Biochemist: The target is regulator of chromosome condensation 1/beta-lactamase-inhibitor protein II from Phytophthora, possibly a single domain.

Target: MYMSYVACGEYHSLALSSDGRVFSWGCSTYGKLGRASDGERYVVRRIAAGKDHSLAISSDGAVFTWGRGDSGQLGHGCYMDVSEPKQVMAISAAISEKCGLIDIAGGNDFSIFLLQNGTAYICGRDPSLDIEKLHLSPSLLTLPSTLEGEFFGQIAAVSCGEAHYALLSKSGALLVSFSSLSQLSPDAGSATAEMQERRVEWVKEAGDVHRMVCGASHTLVVV

Starting minibinder: MITLDVRPFRDERGRRRAEIELVERDEDGRVVVEFRAQVAAEDVPDVLRSLAELLDMIHAHPEERDGVRVRMNPDPRERAER

Structural biologist: The structures and binding effects are all model predictions, so experiments might show otherwise.

Biochemist: The first trial mutates the binder with L54P and R77K. How does affinity compare with the starting template?

Structural biologist: It is predicted to fall far short, so the template stays. L54, in the first helix, nestles among target R211, M212, V213, L220 and V222, while R77 touches target L181. The variant has no reliable placement. Proline plausibly disrupts the helix, though the mutations aren't separated.

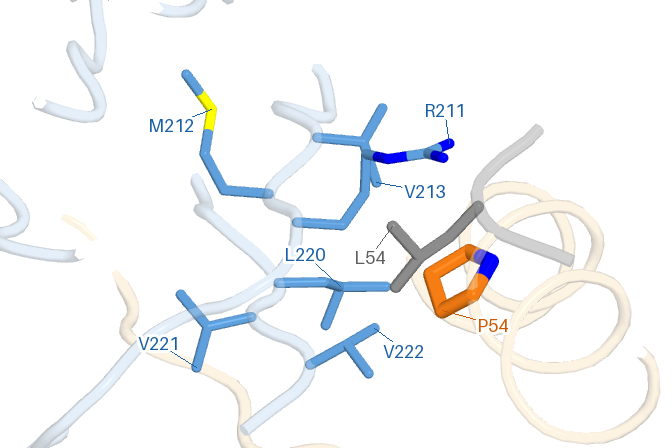
Binder L54P near target V213, L220 and V222, with the old side chain gray, the new orange and target residues blue. The close-ups each come from a single predicted structure, whose polar contacts are dashed; only those that persist from model to model count as bonds in the text.

Biochemist: After L54F and N73I, does it bind more or less avidly?

Structural biologist: Less avidly, the model suggests, and neither is kept. Binder N73, in the fourth strand, makes a backbone hydrogen bond with target T219, but the variant's pose is uncertain. Phenylalanine may be too bulky for leucine's niche.

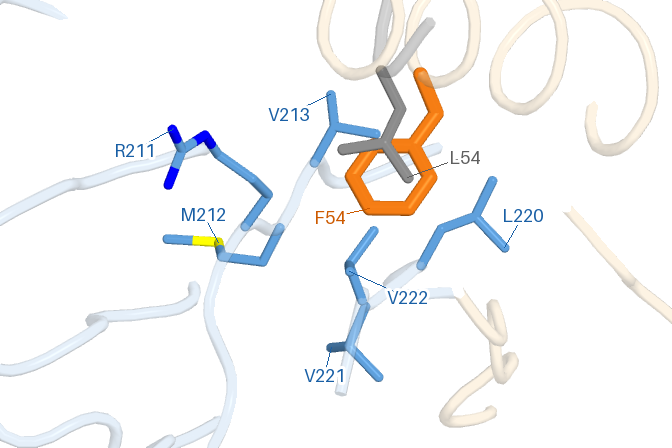
Binder L54F near target V213, L220 and V222.

Biochemist: Rate R65S with R69F: helps, hurts or neutral?

Structural biologist: Hurts badly, by prediction, so both go. Binder R65, in a loop, has no lasting contact, and R69 pairs with target V223 through its backbone. Those contacts don't explain why the variant fails to dock convincingly.

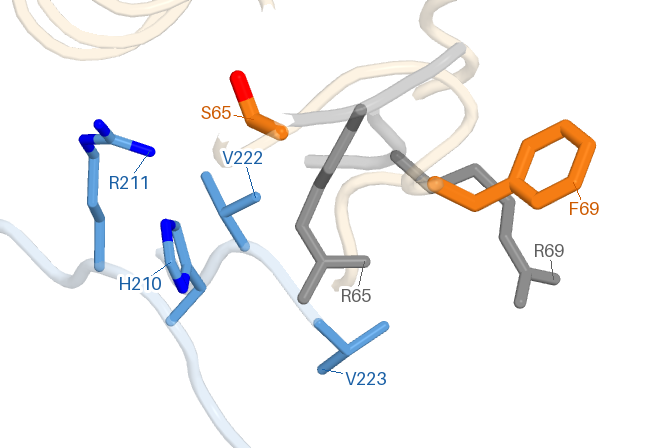
Binder R65S and R69F near target H210, R211 and V223.

Biochemist: Do R71Y and N73L make the binder less effective?

Structural biologist: No, it is predicted to bind more effectively, and becomes the template. Both strand positions keep their backbone bonds, to target V221 and T219 respectively. Y71 now also rests against target V223, and L73 against V203 and V221. Covering these greasy valines probably outweighs losing binder H61's hydrogen bond to target R211.

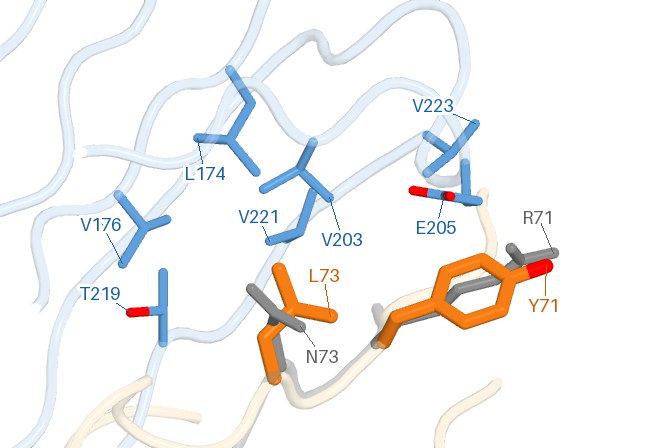
Binder R71Y and N73L near target V203, T219, V221 and V223.

Biochemist: What would you expect H61S and V70R to do to binding?

Structural biologist: Probably weaken it greatly, so the template stands. The binder's loop residue H61 only grazes target R211, and its strand residue V70 brushes L220, V221 and V222. No trustworthy pose emerges afterwards. A long, charged arginine may sit poorly beside that hydrophobic stretch.

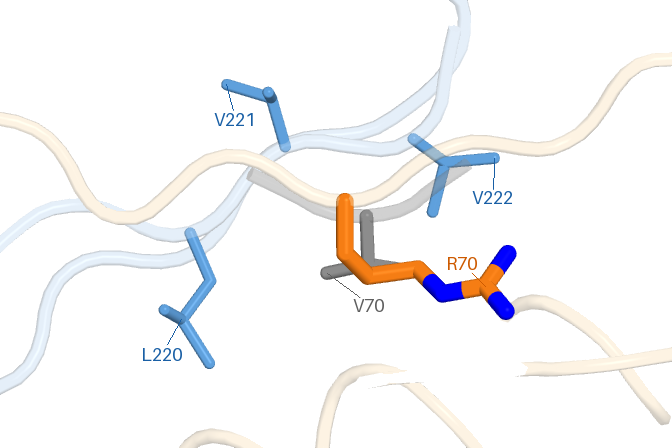
Binder V70R near target L220, V221 and V222.

Biochemist: Does the E64P, P76Q variant enhance binding?

Structural biologist: No, predicted binding is essentially unaltered, and we keep the template. Loop position 64 stays clear of the target either way. In the second helix, P76 leans on target V176 and F178, whereas Q76 meets H164. Binder D75 loses its backbone bond to target S217, apparently at little net cost.

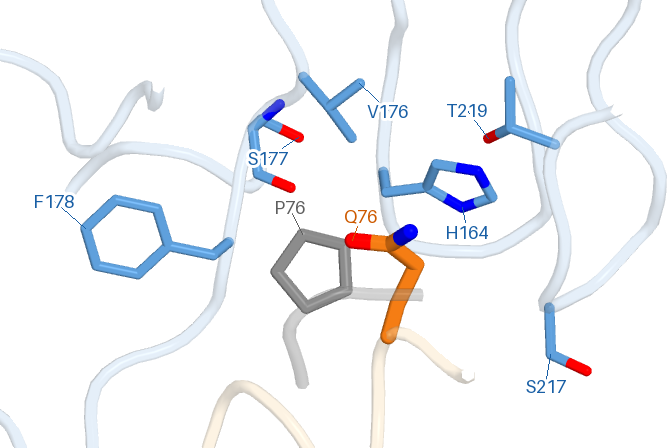
Binder P76Q near target H164, V176 and F178.

Biochemist: How does L54F with R65V compare with the template?

Structural biologist: Its computed affinity falls far short, and it is dropped. In this template, binder R65 hydrogen-bonds to target H210, and L54 occupies its usual niche. The variant has no dependable pose. A second setback involving F54 suggests crowding, although R65V could contribute.

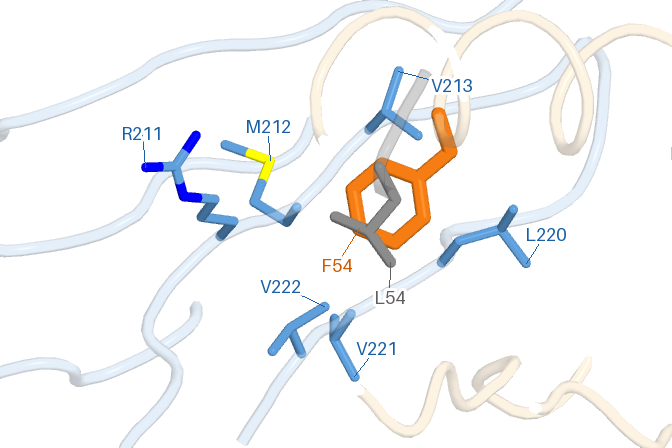
Binder L54F near target R211, V213, L220 and V222.

Biochemist: After V47H and R69K, is binding more or less avid?

Structural biologist: Less avid in the prediction, so neither stays. In the first helix, H47 keeps valine's contact with target H218 and adds a hydrogen bond, while K69 preserves the backbone bond to target V223. Binder H61 regains its bond to target R211, and R65 eases away from target H210. The contacts offer no clear reason for the decline.

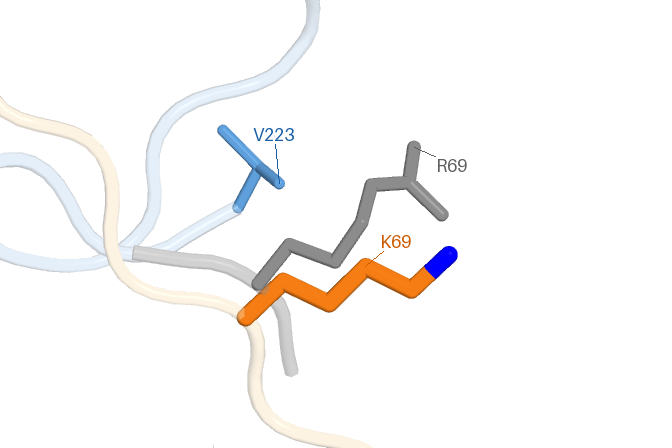
Binder R69K beside target V223.

Biochemist: How would you rate D46G with P76K?

Structural biologist: Hurts, according to the model, and the template remains. Binder D46 lies against target G215 and A216, hydrogen-bonding to the latter's backbone, whereas glycine merely skims H218. K76 gives up proline's contacts with target V176 and F178 without a steady replacement. Either loss could matter, and glycine also tends to loosen helices.

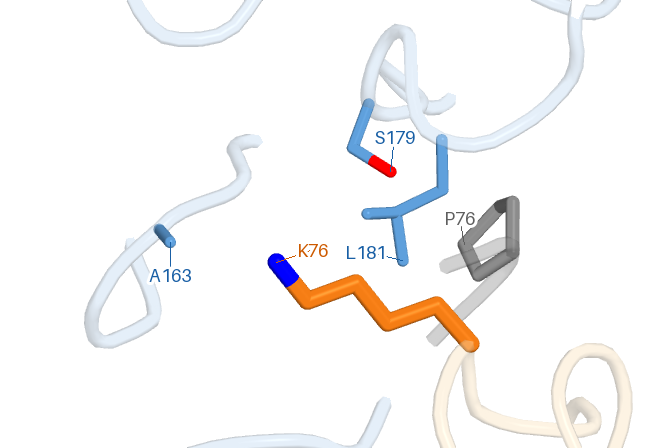
Binder P76K near target A163, S179 and L181, with the old binder laid onto the new pose.

Biochemist: Do E64R and R77I render it less effective?

Structural biologist: No, it should bind about equally well, and the template is unchanged. Position 64 makes no sustained contact with either charge. I77 loses arginine's touch on target S179, which suggests that contact contributes little.

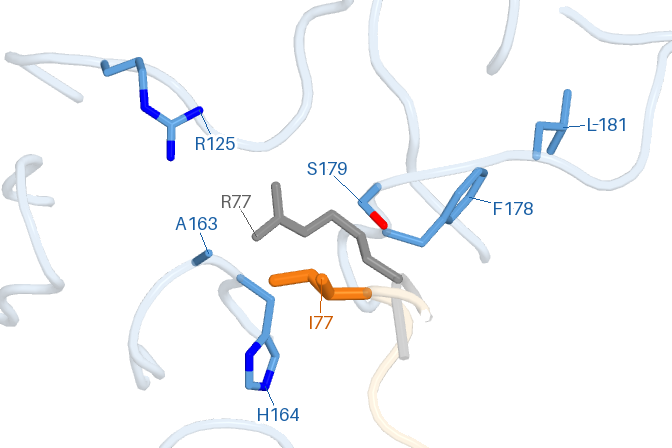
Binder R77I near target F178, S179 and L181.

Biochemist: What might R65L and R82L do to binding strength?

Structural biologist: Probably nothing, by the model, so they aren't adopted. L65 still lies against target H210 without arginine's hydrogen bond, so that bond looks dispensable. Position 82, at the binder's tail, engages the target with neither side chain.

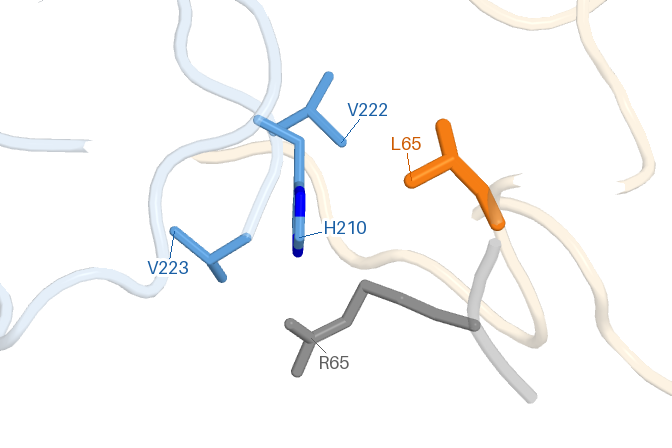
Binder R65L near target H210, V222 and V223.

Biochemist: Do L54W and M57E enhance binding?

Structural biologist: No, they sharply reduce predicted binding and are discarded. Binder M57, a helical turn from L54, contacts target R211 and V213. Glutamate might seem a natural partner for R211, but the variant finds no credible pose. Tryptophan may overfill the space, consistent with position 54 needing leucine's size and shape, though M57E may share the blame.

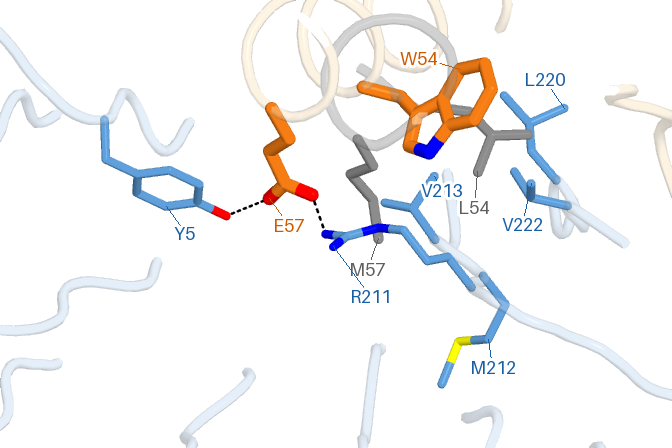
Binder L54W and M57E near target R211, V213, L220 and V222.

Biochemist: How does P74K with R77N compare in affinity?

Structural biologist: It is predicted to match the template closely, so nothing is carried forward. At the strand's end, position 74 only glances off target S217 as either proline or lysine. N77 trades arginine's contact with target S179 for faint ones with S180 and L184. Neither new side chain gains much purchase.

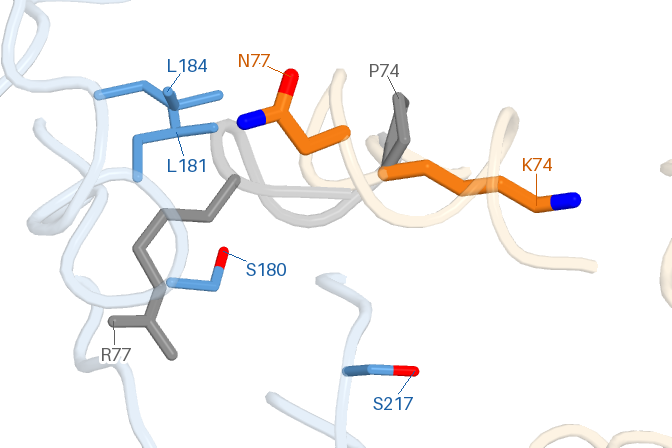
Binder P74K and R77N near target S180, L184 and S217, with the old binder laid onto the new pose.

Biochemist: After Y71I and R79Y, does it bind more or less avidly?

Structural biologist: More avidly, the model indicates, making this the template. I71 keeps the backbone bond to target V221, and its side chain meets A206 and V221 where tyrosine met V223. In the second helix, R79 had no stable partner, but Y79 settles against target V176, F178 and E201. An aromatic ring plausibly suits that largely hydrophobic patch, though either mutation could supply the gain.

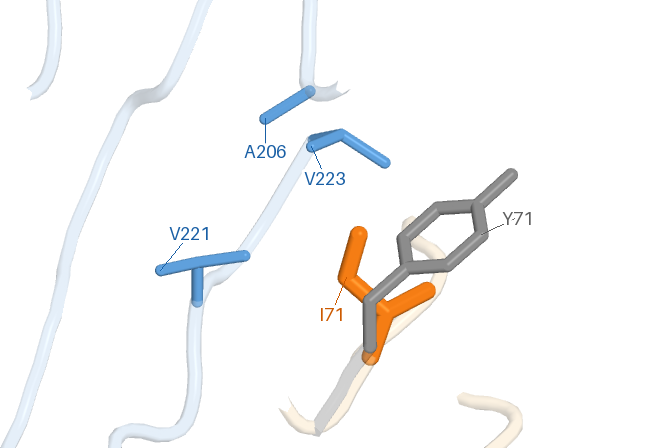
Binder Y71I near target A206, V221 and V223.

Biochemist: Rate P74I with P76M: helps, hurts or neutral?

Structural biologist: Helps, by prediction, and both join the template. P74 had no steady contact, but I74 touches target V203 and makes a backbone bond to T219. P76 touched target H164, while M76 also reaches V176, S217 and H218, with a backbone bond to S217. Unlike proline, both have a backbone NH available for hydrogen bonding. Glutamine and lysine at 76, and lysine at 74, offered that too without a gain, so hydrophobic side chains may matter as well.

The binder's strand also appears to slip by one residue. V70 replaces R69 opposite target V223, M72 pairs with target V221, and L73 now faces target H218 and L220.

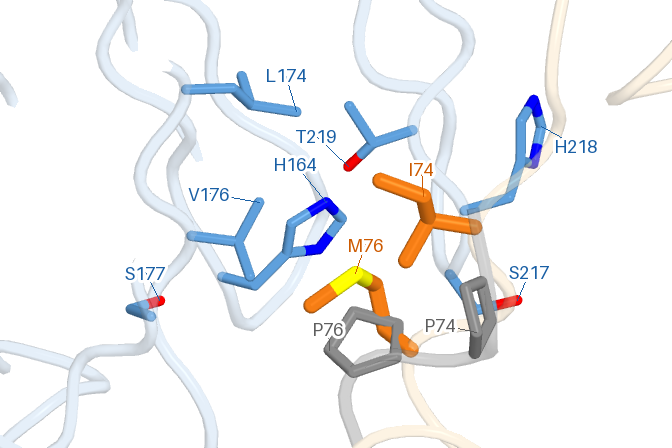
Binder P74I and P76M near target H164, V176, S217 and T219.

Biochemist: Which design is best overall?

Structural biologist: That one, carrying R71I, N73L, P74I, P76M and R79Y relative to the start. It is predicted to bind far better, with a confidently modelled interface.

Final binder: MITLDVRPFRDERGRRRAEIELVERDEDGRVVVEFRAQVAAEDVPDVLRSLAELLDMIHAHPEERDGVRVIMLIDMREYAER

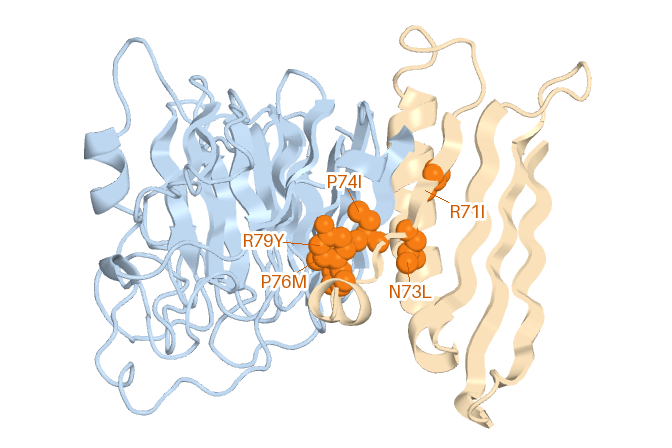
The final complex, with the target pale blue, the binder pale orange and side chains differing from the start as orange spheres.

Biochemist: What does this target want from a binder?

Structural biologist: The predictions favor a strand that pairs with the backbone of target T219, V221 and V223 while covering the nearby greasy surface. Binder V70, M72, L73 and I74 do that with nonpolar side chains. Beyond the strand, they favor methionine at 76 and tyrosine at 79 around target V176.

In the first helix, they favor keeping L54 against target V213, L220 and V222, supported by hydrophobic V47, L51, M57 and I58. Polar D46 and S50 hydrogen-bond to target A216 and H218. Binder positions 64, 77 and 82 seem tolerant.

They argue against proline or large aromatics at 54, arginine at 70, glycine at 46 and lysine at 76. Every trial pairs two mutations, however, so each single-position preference remains an inference.